Nanobody design against a Frankia FHA domain-containing protein

The site on this FHA domain-containing protein from Frankia consists largely of loops rich in serine and glycine. It offers a binder exposed backbone and small polar groups, with a few leucines and basic side chains among them. The chemical problem is to replace the water around those polar groups while finding enough nonpolar surface to bury.

The target sequence is: MRTRSWAAEVAPDRAYFDRGDDGSAVFPANAASRLIPLTGARSLIGRRSRSLSISPRIDLSLDPEDTGVSRSHAVLDHPPGGPLTVTDLGSSNGTRLGDDLKLLVKGVAVELADGDRLYLGSWTRITFHAR

The starting nanobody (VHH) is: QVQLVESGGGVVQAGGSLRLSCAASGSISNYNILAWYRQAPGNVRRLVAAIYTAANLLNYEDSVRGRFTISRDNAENTVSLQMNSLKPEDTAIYYCNVAKNGPPGRDDDTSWGQGTQVTVSS

Structure prediction before any mutation:
């Protein structure tokens, strides 16, 4: 079975931020996008925690930090020969898919396609690229 | 916050088995993560195994995959770690942990046990 190669493009999204009503969050106007290769069968999306030894592959605690993202927010699974899926792990603010910001059901795996976008936290967009 | 008490540690020869148990003083069904960590002498505390409860997903440190099994019993409020094919490098203090994602801007709600010593002799 042929295994696809995936990468995650992490960027702030102004439109998503503006739809939220968290008055305390600040949009990171100067943040650059990041392209993160997904090289393992499982990748955590979250924020780093030294006390819980959490080191996410997609780390939203880097400057700028998105405090609306949970430490163990969501997990990406990509078994050899299988699809890329995302599962919300019980995040505080949820994980949303696509332009209509559809809230994912916590604990239920959802298959991702090339070009799909996730929205989480206060301003974070993650775009998935298949190769 | 719940109180956690580990048990089941001890001294065992290489190749042996131990089962660790973690009893919680209250319900564990609302925590996002149930986990076992370990700390060897002179090292930092590291994750061994976790249950992500919303998805019922199990995650293991590579060195223990296939040898250790984490499980939970929500009715008895316990988290267990079955450890088979034990090696001297598994020698450590093992800690039970539960964690719940906090609201934005707030710390996670976590509790730790006191630890139980596992010593694997060659």
């Amino acid at each position: 079975m042929r295994t696809r190669s995936w990468a995650a493009e992490v960027a702030p999204d102004r439109a998503y931020f503006d739809r939220g009503d968290d008055g305390s969050a600040v949009f990171p106007a100067n943040a650059a996008s990041r392209l993160i290769p997904l090289t393992g069968a499982r990748s955590l999306i979250g924020r780093r925690s030294r006390s819980l030894s959490i080191s996410p592959r997609i780390d939203l605690s880097l400057d700028p930090e998105d405090t609306g993202v949970s430490r163990s927010h969501a997990v990406l699974d990509h078994p050899p020969g299988g699809p890329l899926t995302v599962t919300d792990l019980g995040s505080s603010n949820g994980t949303r898919l696509g332009d209509d910001l559809k809230l994912l059901v916590k604990g239920v795996a959802v298959e991702l396609a090339d070009g799909d976008r996730l929205y989480l936290g206060s301003w974070t967009r993650i775009t998935f690229h298949a190769r | 916050q719940v109180q956690l008490v580990e048990s089941g540690g001890g001294v065992v020869q290489a190749g042996g088995s131990l089962r660790l148990s973690c009893a919680a003083s209250g319900s564990i069904s609302n925590y996002n993560i149930l986990a076992w960590y370990r700390q060897a002498p002179g090292n930092v505390r590291r994750l061994v195994a976790a249950i992500y409860t919303a998805a019922n997903l199990l995650n293991y440190e590579d060195s223990v995959r296939g040898r250790f099994t984490i499980s939970r019993d929500n009715a008895e409020n316990t988290v267990s770690l079955q450890m088979n094919s034990l090696k001297p490098e598994d020698t450590a203090i093992y800690y039970c942990n539960v964690a719940k994602n906090g609201p934005p801007g707030r710390d996670d709600d976590t509790s730790w046990g006191q630890g139980t010593q596992v010593t694997v002799s060659s």

Residues are numbered sequentially along each chain, not by an antibody scheme. All structures and changes in binding described here are computed predictions, and none has been checked by experiment.

In the starting model, the binder's CDR3 lies against the target loops carrying Ser70 to Ser72 and Gly90 to Asn93, and CDR1 also reaches Gly90. CDR2 meets target Arg42, Leu89 and Gly107, while the framework meets target Leu52 and Ser53. Each mutant is made from and compared with the current lead, which at first is this design.

The first mutant is N101Y+P103Y, in CDR3. Binder Asn101 rests against target Ser70 and hydrogen-bonds to the backbone of Ser72 and Gly90, while binder Pro103 only grazes target Ser92. The predicted effect is strongly negative, and the starting design stays. No reliable bound arrangement emerges. Tyrosine may be unable to bridge the two loops as the small amide does, though either mutation could be responsible.

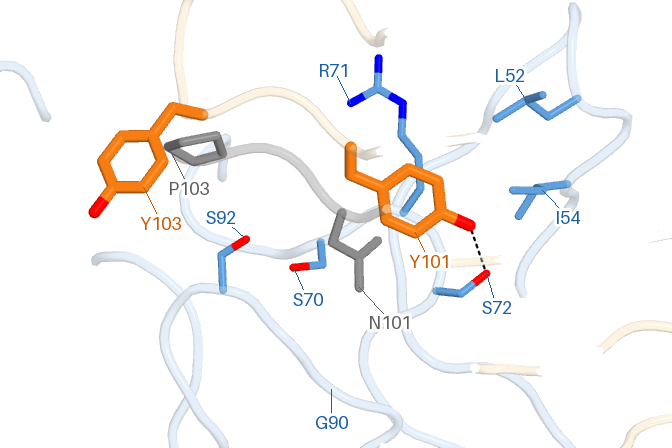
N101Y+P103Y is shown with old side chains in gray, new ones in orange and target residues, including Ser70, Ser72, Gly90 and Ser92, in blue. Here and below, any dashes link polar atoms that lie close in one sampled model; the description keeps to bonds found in a majority of the models.

N101Y+P103H replaces the same bridging asparagine and puts histidine at the proline beside target Ser92. Predicted affinity falls steeply, and the pair is dropped. The model again cannot place the binder with confidence. Suspicion falls on the shared Tyr101, although both mutants also lose a proline that may shape CDR3.

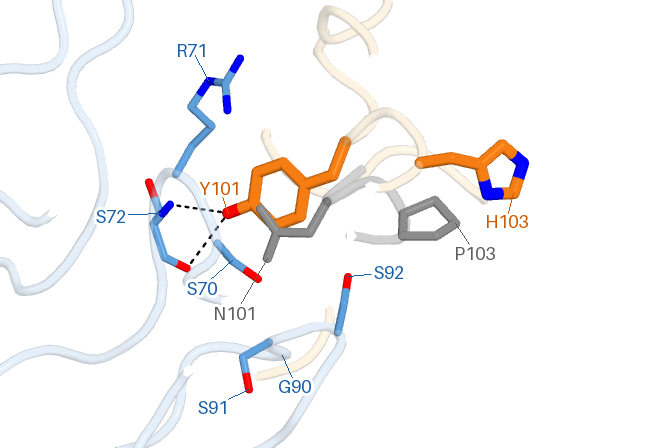
N101Y+P103H appears beside target Ser70, Ser72, Gly90 and Ser92.

A55S+N101S combines a small polar replacement for Asn101 with a mutation of CDR2 Ala55, which lies against target Gly107. This is predicted to impair binding severely, so the current lead is unchanged. There is no dependable pose to inspect, but serine may be too short to span the backbone groups that asparagine links.

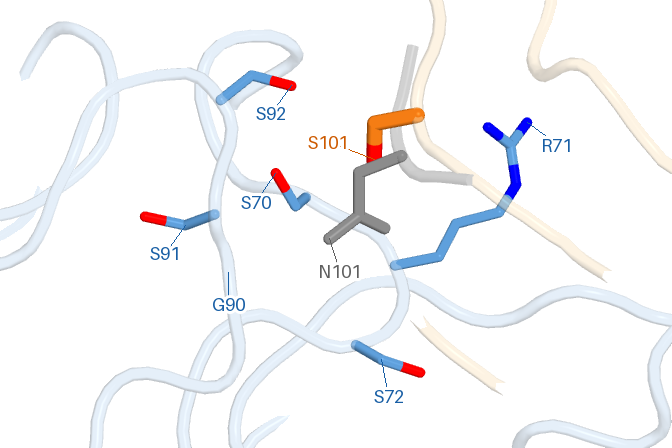
N101S is laid onto the earlier design's pose, near target Ser70, Ser72 and Gly90.

A99F enlarges a CDR3 alanine that just brushes target Leu52. The modelled interaction gets stronger, and this mutant becomes the current lead. Phe99 packs against Leu52, probably burying nonpolar surface that a methyl group leaves exposed. Contacts also appear elsewhere, with binder Ile33 and Asn101 settling against target Ser72 and binder Ala54 against target Lys106.

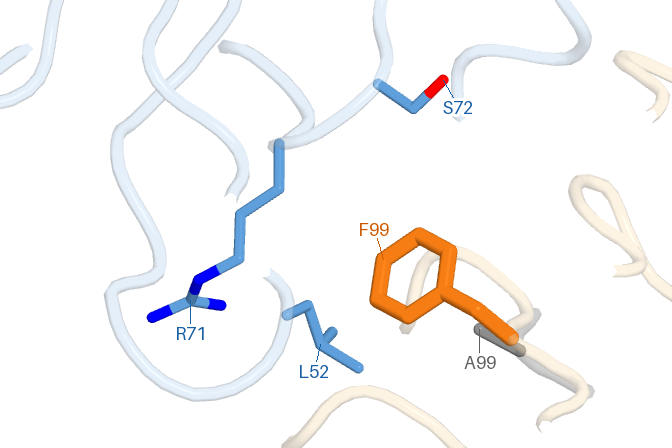
A99F is drawn with target Leu52, Arg71 and Ser72.

A54P alters the CDR2 alanine that now touches target Leu89 and Lys106. Predicted affinity is about the same, and the mutation is not kept. Proline makes the same contacts, which suggests that the loop accepts its ring without gaining from it.

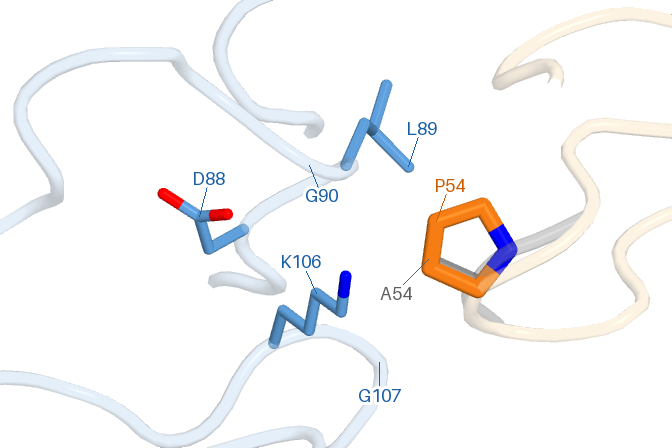
A54P is shown near target Leu89, Lys106 and Gly107.

A54L puts a longer, branched side chain at that same position beside Leu89 and Lys106. The predicted effect is positive, and Leu54 joins Phe99 in the current lead. The leucine keeps the contact with target Lys106 but gives up Leu89, and binder Ile33 eases away from target Ser72. Leucine may cover the hydrocarbon part of the lysine better, but the contacts alone do not explain the gain.

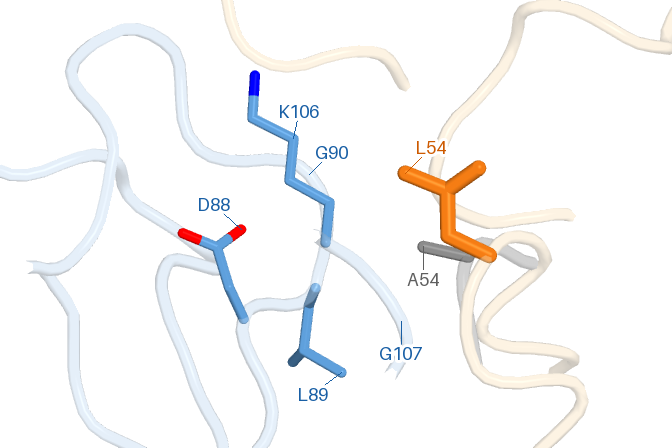
A54L is shown near target Leu89, Gly90 and Lys106.

D109E lengthens an acidic CDR3 residue that has no persistent contact with the target. The predicted effect is neutral, and Asp109 stays. Glutamate finds no partner either, as might be expected when the same charge remains outside the interface.

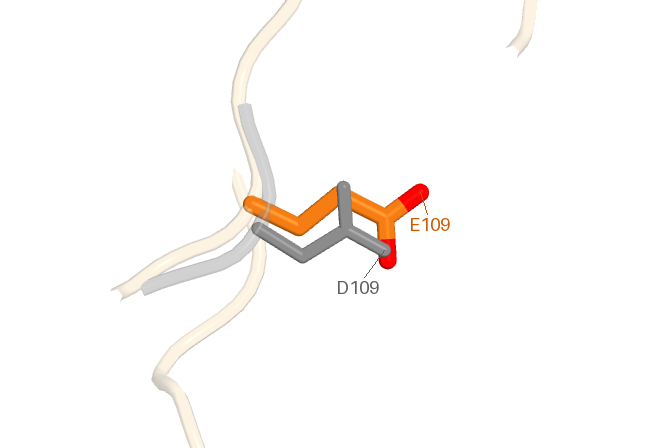
D109E is shown with no target residue near enough to draw.

N101L changes only the asparagine that links the backbone of target Ser72 and Gly90. The modelled interaction gets far weaker, and Asn101 is retained. No trustworthy pose is found. Leucine is close to asparagine in size but its side chain cannot form hydrogen bonds, so the amide is probably what matters. Its loss could also account for the earlier tyrosine and serine mutants.

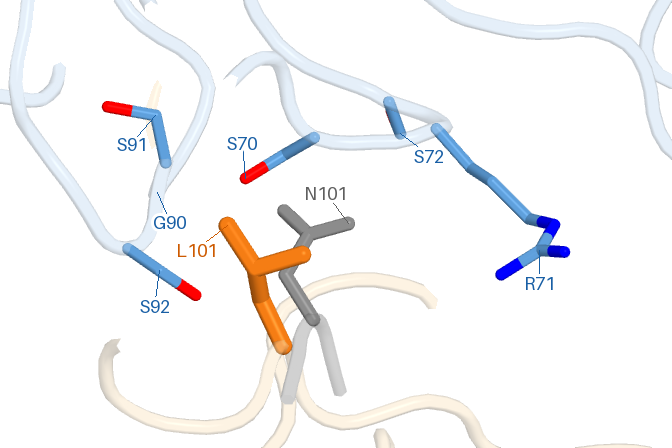
N101L is superimposed on the earlier design's pose, among target Ser70, Ser72 and Gly90.

L57N replaces a CDR2 leucine in marginal contact with target Arg42, Val75 and Asp77, all on strands. Predicted affinity falls sharply, and the mutation is discarded. Asn57 does gain a hydrogen bond to Arg42. That bond may not repay the cost of stripping water from the amide, though the size of the loss is not evident from the contacts.

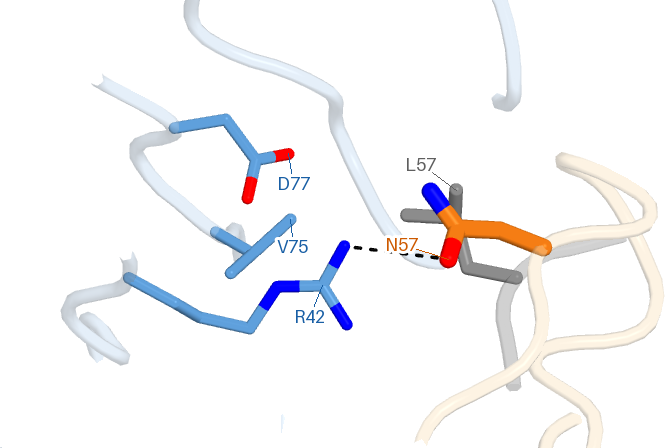
L57N appears with target Arg42, Val75 and Asp77.

L54N makes the same exchange at the binder leucine lying on target Lys106. It is predicted to impair binding, so Leu54 remains. Asn54 touches target Leu89 instead of Lys106, and binder Pro104 gains contact with target Asn93. With alanine and proline about equal and leucine ahead of both, this position seems to reward a larger nonpolar side chain.

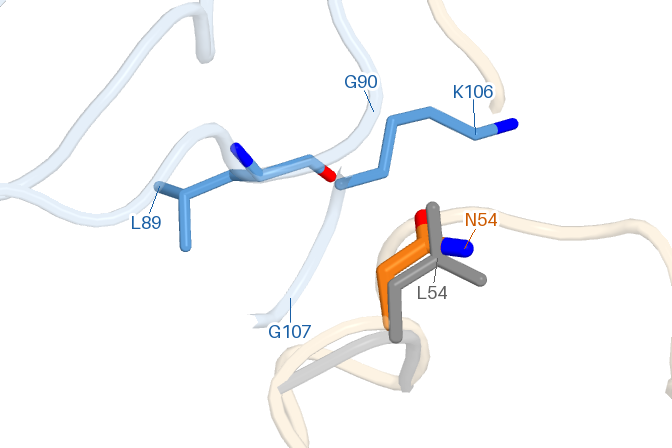
L54N is drawn beside target Leu89 and Lys106.

D108A removes the CDR3 carboxylate that forms a salt bridge with target Arg71. The predicted effect is negative, and the current lead keeps Asp108. Alanine makes no lasting contact. Binder Phe99 now leans on Arg71, but this packing apparently does not make up for the lost charge pair.

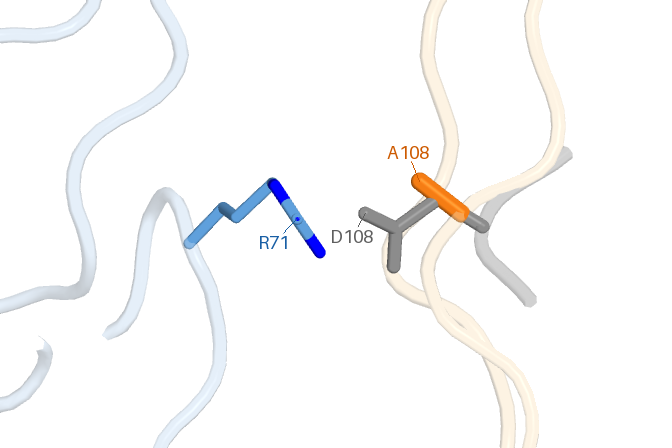
D108A is shown with target Arg71.

Y52F+L57F changes two CDR2 residues: Tyr52, which rests on target Leu89, and Leu57, at the edge of target Arg42, Val75 and Asp77. The modelled interaction gets weaker, and neither mutation is carried forward. Phe52 still meets Leu89, as binder Leu54 now does, and Phe57 presses against Arg42 and Val75. However, binder Ala55 leaves target Gly107, and the backbone of binder Leu58 loses its hydrogen bond to Arg42. The larger ring at 57 may displace the loop, but its effect cannot be separated from that of the missing hydroxyl at 52.

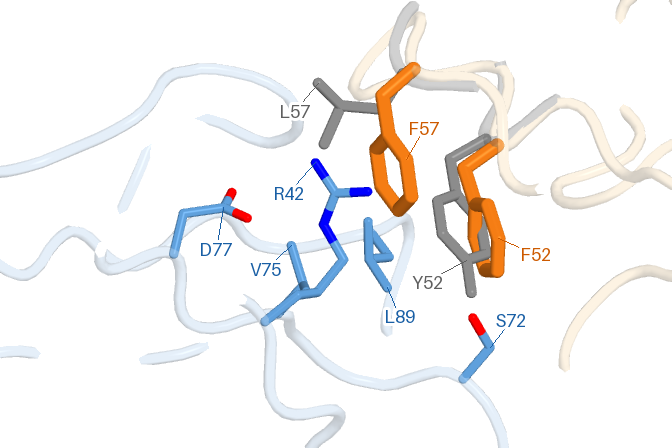
Y52F+L57F appears with target Arg42, Val75, Asp77 and Leu89.

N32V+F99Y alters CDR1 Asn32, by now only lightly touching target Leu89 and Gly90, and adds a hydroxyl to the ring covering target Leu52. Predicted affinity falls a long way, and the current lead stands. Val32 and Tyr99 keep much the same contacts, so these do not explain the result. Burying the hydroxyl or losing the amide could each be costly.

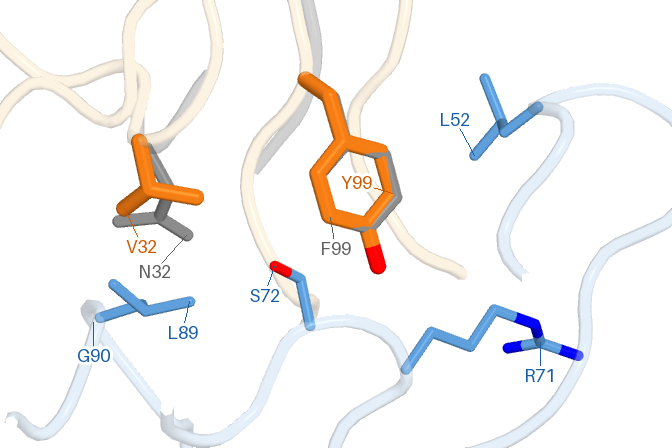
N32V+F99Y is drawn with target Leu52, Leu89 and Gly90.

A55S, this time alone, adds a hydroxyl to the binder residue against target Gly107. Predicted binding is essentially unchanged, and Ala55 stays. Serine preserves the contact, and binder Leu57 moves against target Arg42. This tolerance points to N101S as the likely cause of the loss in A55S+N101S, although that pair was made in the starting design.

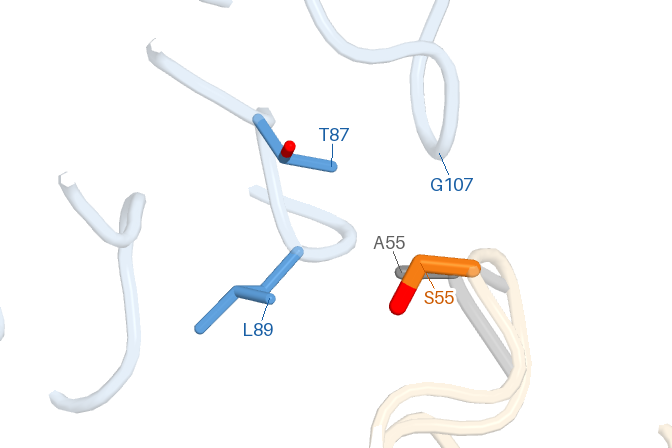
A55S is shown near target Thr87, Leu89 and Gly107.

Y52E swaps the aromatic ring on target Leu89 for an acidic side chain. The mutation is predicted to impair binding and is not adopted. Glu52 still touches Leu89 and adds a hydrogen bond to target Ser72, while binder Ala55 loses target Gly107. A charged group is probably a poorer cover for leucine than a broad ring.

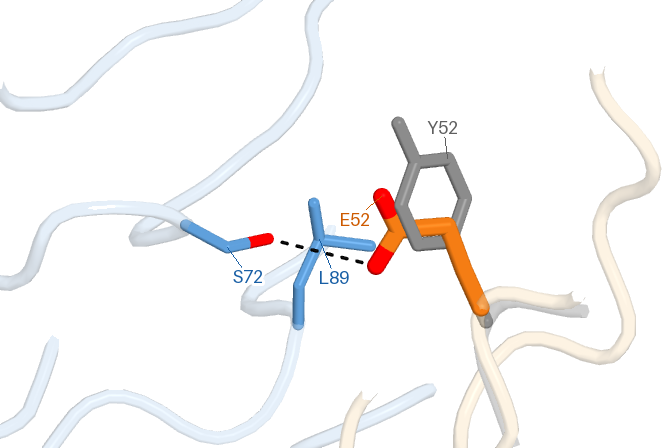
Y52E appears with target Ser72 and Leu89.

I33M+R106G changes CDR1 Ile33, which skims target Ser72, and CDR3 Arg106, which has no stable target contact. Predicted affinity rises, and both mutations enter the current lead. Neither new residue holds a steady contact, so the interface offers no direct explanation. Removing a positive charge near a site with basic residues might help, as might altered loop conformations, but neither mutation can be credited alone.

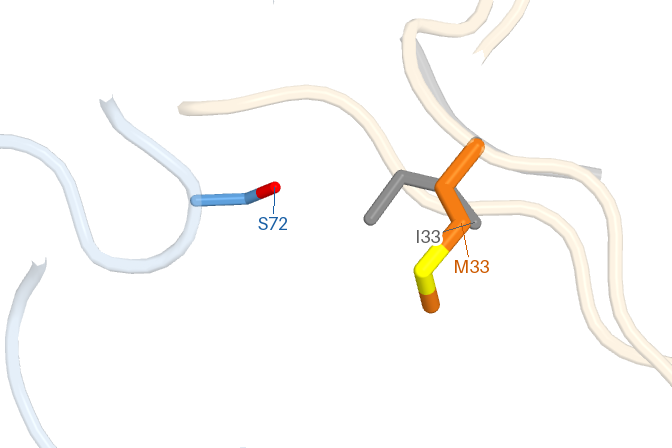
I33M is shown with target Ser72.

The best design overall is I33M+A54L+A99F+R106G, which has a confidently modelled interface and is predicted to bind far better than the start.

Its sequence is: QVQLVESGGGVVQAGGSLRLSCAASGSISNYNMLAWYRQAPGNVRRLVAAIYTLANLLNYEDSVRGRFTISRDNAENTVSLQMNSLKPEDTAIYYCNVFKNGPPGGDDDTSWGQGTQVTVSS

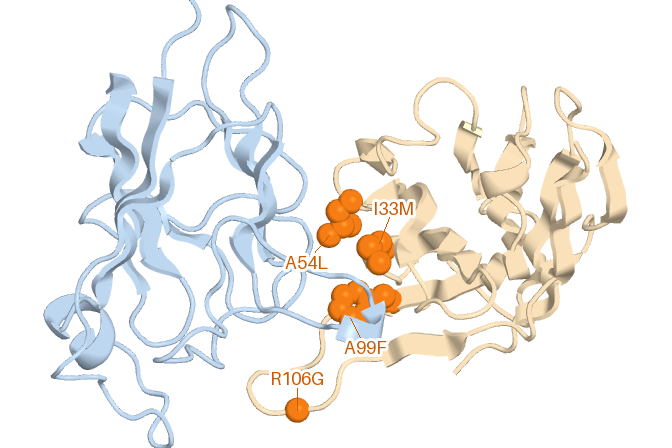
The whole final complex has the target in pale blue, the binder in pale orange and the side chains that differ from the start as orange spheres.

The predictions favor a binder with a precise polar center and nonpolar packing around it. At the center, binder Asn101 supplies an amide to the backbone of target Ser72 and Gly90, and every mutant lacking it loses a reliable pose. Nearby, the backbone of binder Gly102 bonds to target Ser92, and an acidic side chain at binder position 108 pairs with target Arg71. The backbones of binder Arg45 and Leu58 add hydrogen bonds to target Ser53 and Arg42, respectively.

Around that center, the models favor aromatic cover for the target's leucines, with binder Phe99, Tyr37 and Trp112 on Leu52 and binder Tyr52 on Leu89. In CDR2 they prefer leucine at 54 and 57 among the residues tried, and accept alanine or serine at 55. They argue against replacing Asn101, removing the charge at 108, or putting asparagine at 54 or 57 or glutamate at 52. An extra hydrogen bond is not enough to justify a mutation here, since both mutants that gain one by giving up a leucine or an aromatic ring have lower predicted affinity.